Ranking minibinder variants against a bacterial Rieske protein

The target is a bacterial Rieske domain-containing protein, or possibly one domain of it.

Target sequence: MAFARAAKTNEITPGTIREFQVEGKAIALANVGGKFYAINNTCLHRGGPLGQGVMDKNIVTCPWHGWQYDVTTGKISQNPAVGVDCYRVEVRGEDIFVDADSPC

The site is made mostly of loop residues, including H45, R46, P63, W64, H65, I76, Q78 and V82, together with strand residues such as T61, G66 and W67. The binder was a helical minibinder of 75 residues.

Starting sequence: RSFLEQRTPEEQRQMYRELVEDIENAETFQQIELFLAIMKEYYEQVKDNPKTLAIFLQFYPEMMRLFEEFRRRHQ

Predicted starting complex, target first:
């Protein structure tokens, strides 16, 4: 269990999602109303970059084929039995830390 | 407005071709259930727009044939 600094809070404006590398993993960090969530960046379909997707509330839409994920759980909206990994996030001051080995 | 309606007709066709390929290459019931759910979501996005629905319907018979073929092979 190791938290690593992923970004500053001001790098991800509310209602957006961005891709960051955290200890060799591509992680999509979402700011949902001032709360931060981290999921694996790689869409289950064909590897589309979720951190380049469009947010509506908790839902990111992958830019390649429109697959939709709840960023708070990593699950696909239409079939929540399936999803990408989600990760624990801690905000320490103005820094966002992610433990890419721990489920959210 | 919806993701599909924001795509050009050619982009829509490419997305459907890729879903056809996904169904054809599926190896598990979990994959097939996921692809069926995605196809249904695409239909819901386009069902009220005649132009985009028409594009979806060009691929629907092949998708259904492939779903049925998967079921037959994996009985």

All structures and outcomes here came from computation, and none from an assay. Each trial compared one mutation with the parent, meaning the best design up to that point.

Trial 1 made D22L in the binder's first helix, where the aspartate formed a hydrogen bond with target H45 and a salt bridge with target R46. The variant ranked far lower than the parent. It could not be placed reliably on the target, probably because leucine, though similar in size, can make neither polar interaction.

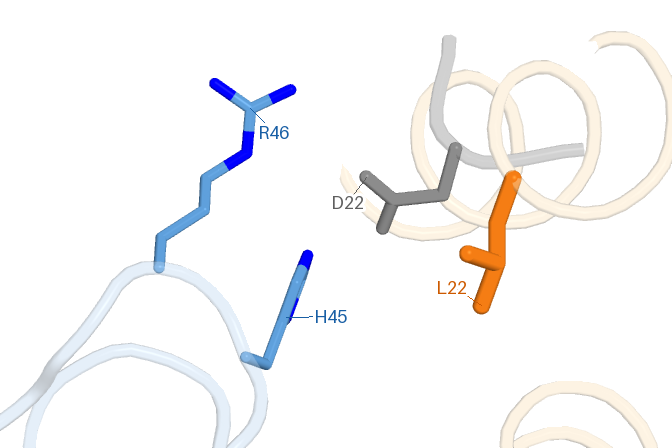
D22L beside target H45 and R46, with the old side chain in gray, the new one in orange and target residues in blue. These views use one predicted model apiece and draw its polar contacts as dashes; the text follows the consensus of the predictions, so the two can differ.

Trial 2, F3Y, added a hydroxyl to a binder loop residue that lay against target T61, P63, W64, H65 and G66. This was predicted to be severely damaging. No dependable binding arrangement emerged, so the cause is uncertain, but a closely fitted ring may have had no room for a polar addition.

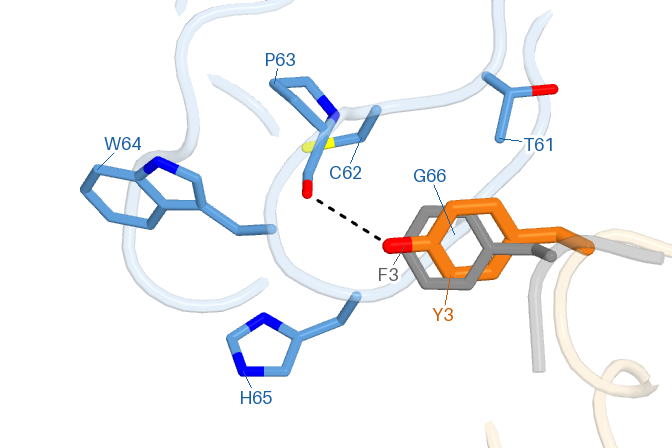
F3Y with the target stretch from T61 to G66.

In trial 3, M15Q replaced a first-helix methionine that rested on target H65. The variant ranked lower, and its position on the target was uncertain. Glutamine has a similar reach but ends in an amide, which suggests that nonpolar character mattered here.

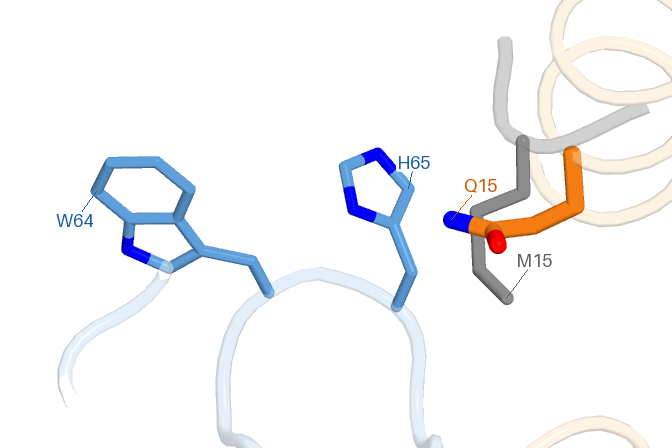
M15Q next to target W64 and H65.

Trial 4 tested D22Q, putting a longer, neutral amide in place of the acid that engaged target H45 and R46. It ranked far below the parent, with no trustworthy model of the complex. Glutamine can hydrogen bond, but that apparently could not make up for the lost charge and altered reach.

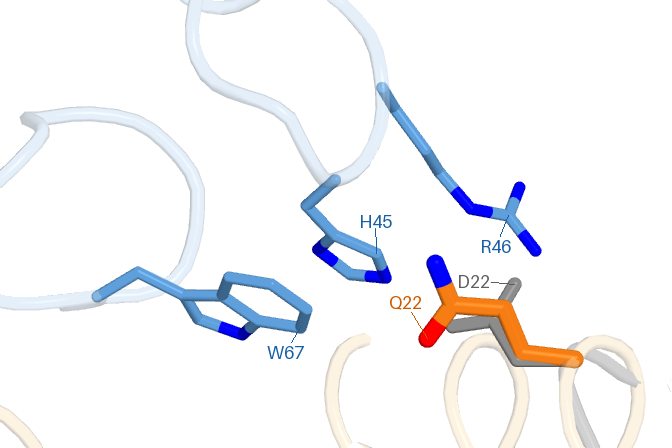
D22Q laid onto the parent's pose, with target H45, R46 and W67.

Trial 5 introduced E18W. In the binder's first helix, E18 lay against target R46 and H65, making a salt bridge and a backbone hydrogen bond with the arginine and a hydrogen bond with the histidine. The mutation was predicted to be damaging. Its contacts were unresolved, but a bulky, uncharged indole was presumably a poor substitute for a carboxylate in this polar network.

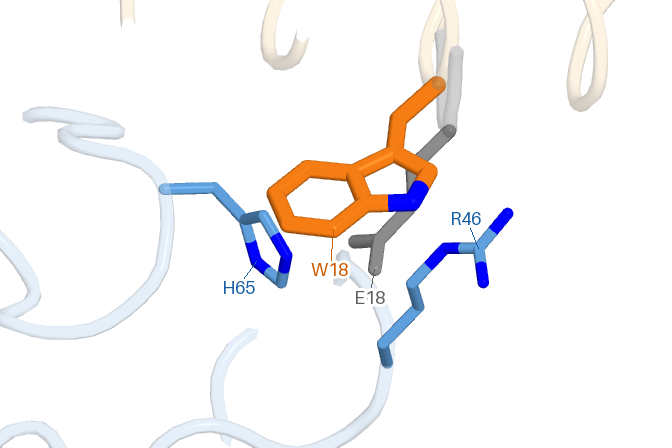
E18W beside target R46 and H65.

Trial 6, E18K, reversed the charge of the same glutamate, the partner of target R46 and H65. The variant ranked far lower and had no reliable placement. Repulsion between lysine and the arginine could explain why this cost more than tryptophan had.

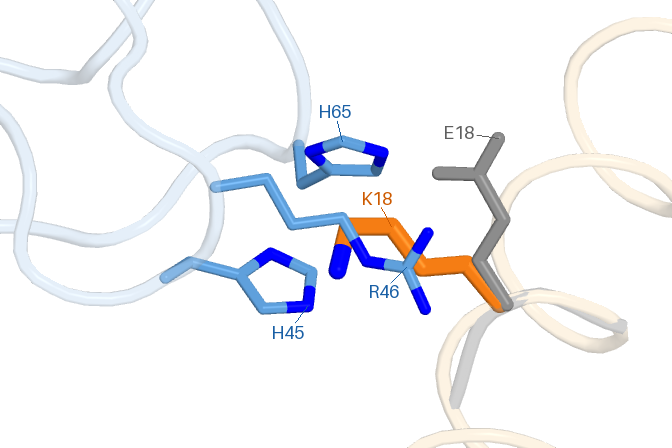
E18K overlaid on the parent's pose, with target H45, R46 and H65.

Trial 7 made Y42F in the binder's second helix, where the tyrosine hydrogen bonded to the backbone of target H65. It ranked lower than the parent. The modelled complex was too uncertain to read, but phenylalanine lacks the hydroxyl, making loss of that bond the likely cause.

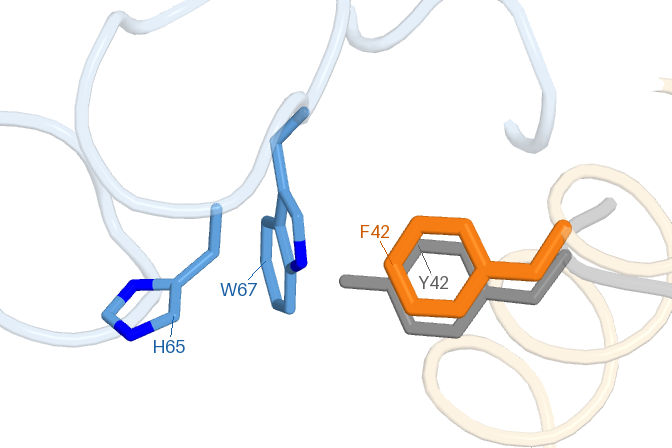
Y42F near target H65 and W67.

In trial 8, D22E lengthened the acid facing target H45 and R46 by one methylene. The change was predicted to be damaging, though less so than leucine or glutamine. No clear binding geometry resulted. Keeping the charge probably helped, while the extra length may have misplaced the carboxylate.

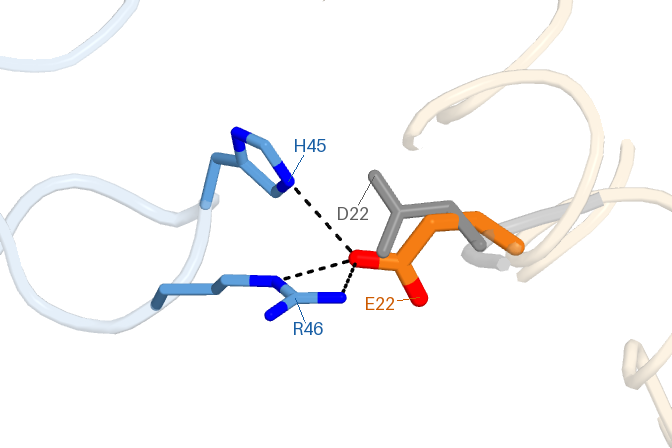
D22E with target H45 and R46.

Trial 9, M15I, exchanged the flexible methionine on target H65 for a shorter, branched side chain. The variant ranked far higher and became the parent. I15 only grazed target W64 and H65, and binder F3 lost its contact with W64, so the contacts do not explain the gain. A more rigid nonpolar residue may simply have fitted the space better.

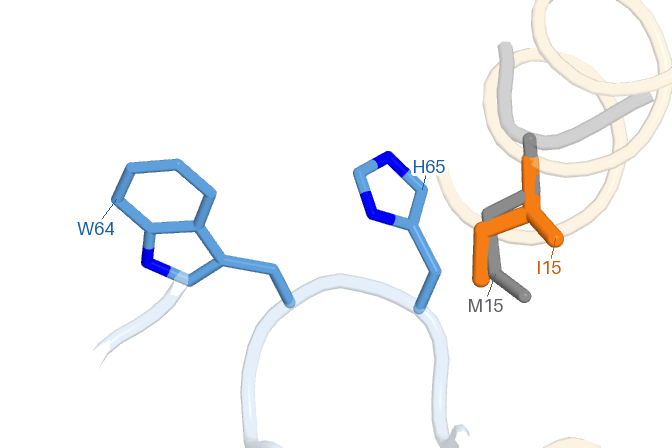
M15I beside target W64 and H65.

Trial 10 made Q30M in the second helix, where the glutamine leaned on target V82. This was predicted to be advantageous, and it was carried forward with M15I. Methionine touched the same valine, and its nonpolar side chain probably matched that surface better than an amide did.

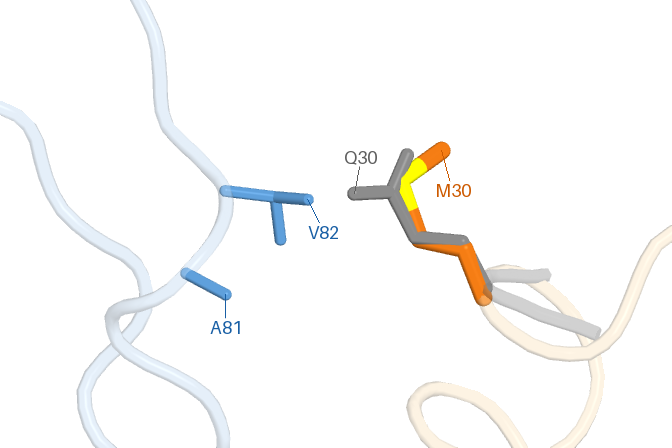
Q30M next to target A81 and V82.

Trial 11, D22H, replaced the aspartate bridging target H45 and R46 with an imidazole. It ranked far lower, and the binder's placement became doubtful. Histidine is larger and usually neutral, so it was unlikely to reproduce the pairing with arginine.

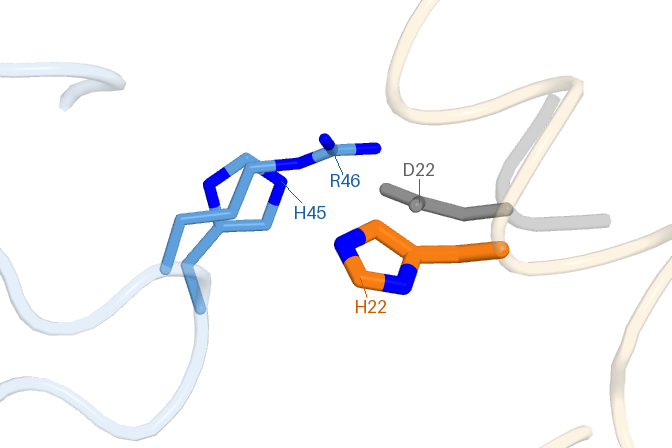
D22H beside target H45 and R46.

In trial 12, I15E put an acid where isoleucine had lightly brushed target W64 and H65. The mutation was predicted to be highly damaging and left no credible arrangement of the complex. Together with the glutamine result, this suggested that the position disfavored polar groups, perhaps because they would shed water without gaining a partner.

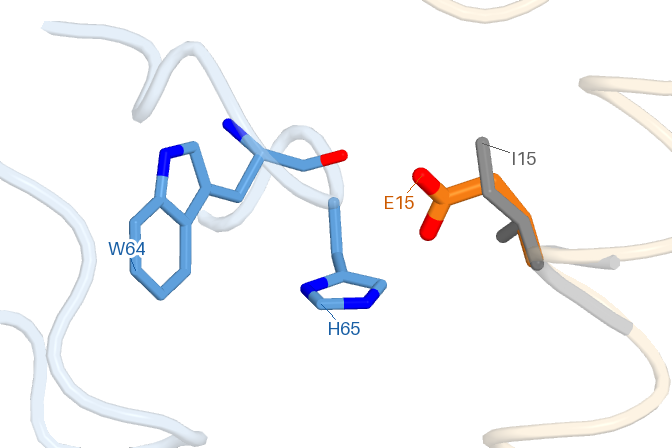
I15E superimposed on the parent's pose, with target W64 and H65.

Trial 13 tested D22S, shrinking the residue that bonded to target H45 and paired with R46. The variant ranked far below the parent. Serine kept a hydrogen bond to H45 but lost the salt bridge, which points to the charge pair as a major part of the aspartate's contribution.

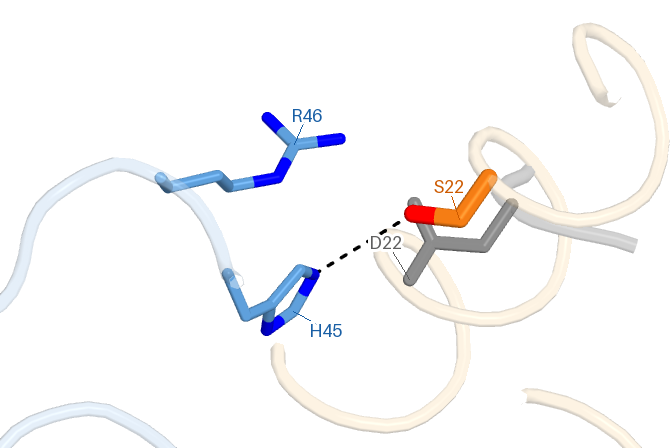
D22S with target H45 and R46.

Trial 14, E18D, shortened the acid that engaged target R46 and H65. It ranked higher and joined M15I and Q30M in the parent. Aspartate preserved the glutamate's salt bridge, hydrogen bonds and packing, while binder D22 gained packing against target H45. The shorter side chain may have let this part of the helix sit more snugly.

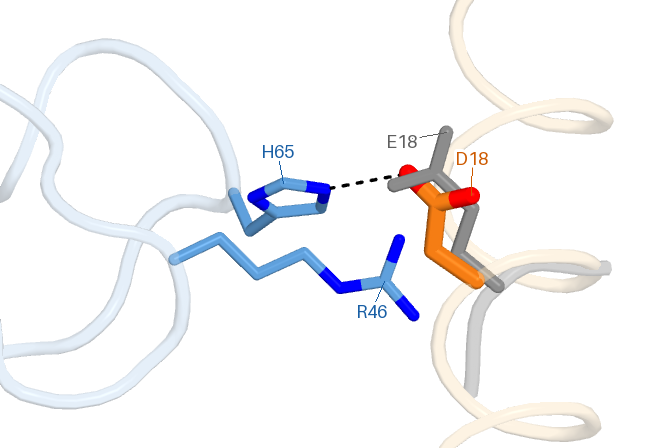
E18D beside target R46 and H65.

Trial 15 repeated Y42F in the updated parent, whose tyrosine still hydrogen bonded to the backbone of target H65. Again the mutation was predicted to be damaging. This time the contacts could be read: the bond was gone and the ring only skimmed H65, supporting a role for the hydroxyl.

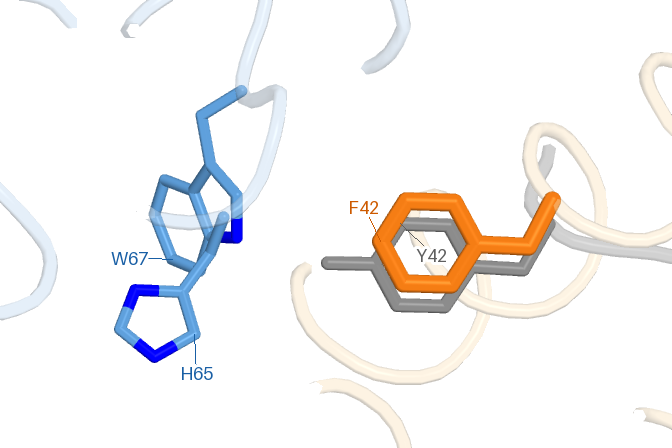
Y42F with target H65 and W67.

In trial 16, F3N placed a small amide where the binder's loop phenylalanine covered target T61, P63, H65 and G66. The variant ranked far lower. Asparagine reached only T61, and although binder R7 gained a hydrogen bond to the backbone of target P63, that evidently did not replace the ring's broad contact.

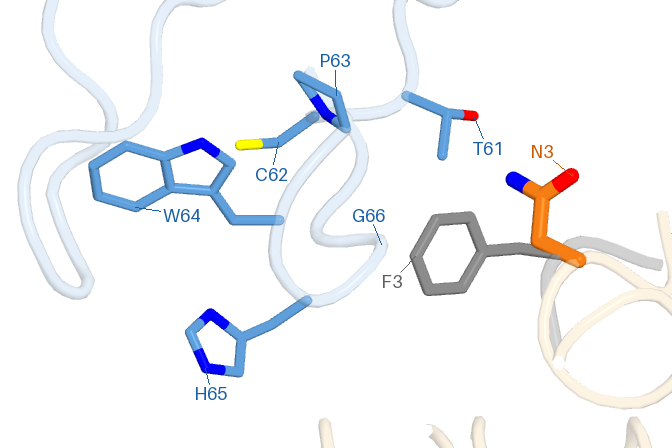
F3N with target residues T61 through G66.

Trial 17, Y42S, substituted a short hydroxyl-bearing side chain for the tyrosine bonded to the backbone of target H65. This was predicted to be strongly damaging. Serine made no consistent contact with the target. Since phenylalanine had cost less, the ring probably supplied useful bulk as well as carrying the hydroxyl within reach.

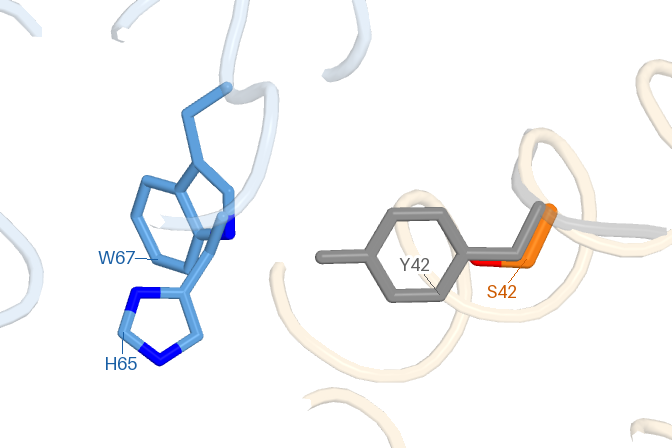
Y42S near target H65 and W67.

The best design overall combined M15I, Q30M and E18D. It ranked far higher than the start, and its interface was predicted with confidence.

Final sequence: RSFLEQRTPEEQRQIYRDLVEDIENAETFMQIELFLAIMKEYYEQVKDNPKTLAIFLQFYPEMMRLFEEFRRRHQ

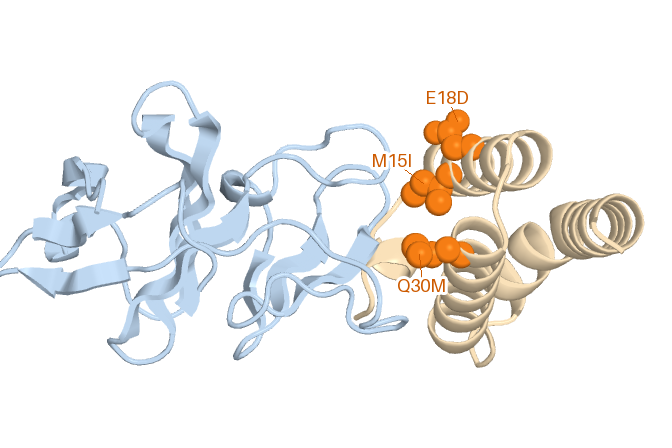
The final complex, with the target in pale blue, the binder in pale orange and the side chains changed by M15I, E18D and Q30M as orange spheres.

Against this target, the predictions favored short acids facing H45, R46 and H65. Aspartate ranked best among the residues tried at binder positions 18 and 22, ahead even of glutamate. They also favored nonpolar side chains at binder positions 3, 15 and 30: phenylalanine against target T61, P63, H65 and G66, isoleucine beside target H65, and methionine on target V82. Tyrosine at binder position 42 offered both the reach and the hydroxyl to bond to the target backbone.

Other binder residues completed the modelled interface but were never varied, so their preferences remain unknown. E21 paired with target R46, the hydrophobic L34, F35 and I38 gathered on target W67, and A37 and E41 met target Q78.

The predictions argued against removing or lengthening the acid at binder position 18 or 22, placing a positive charge at 18, introducing polar groups at 3 or 15, and giving up either the ring or the hydroxyl at 42.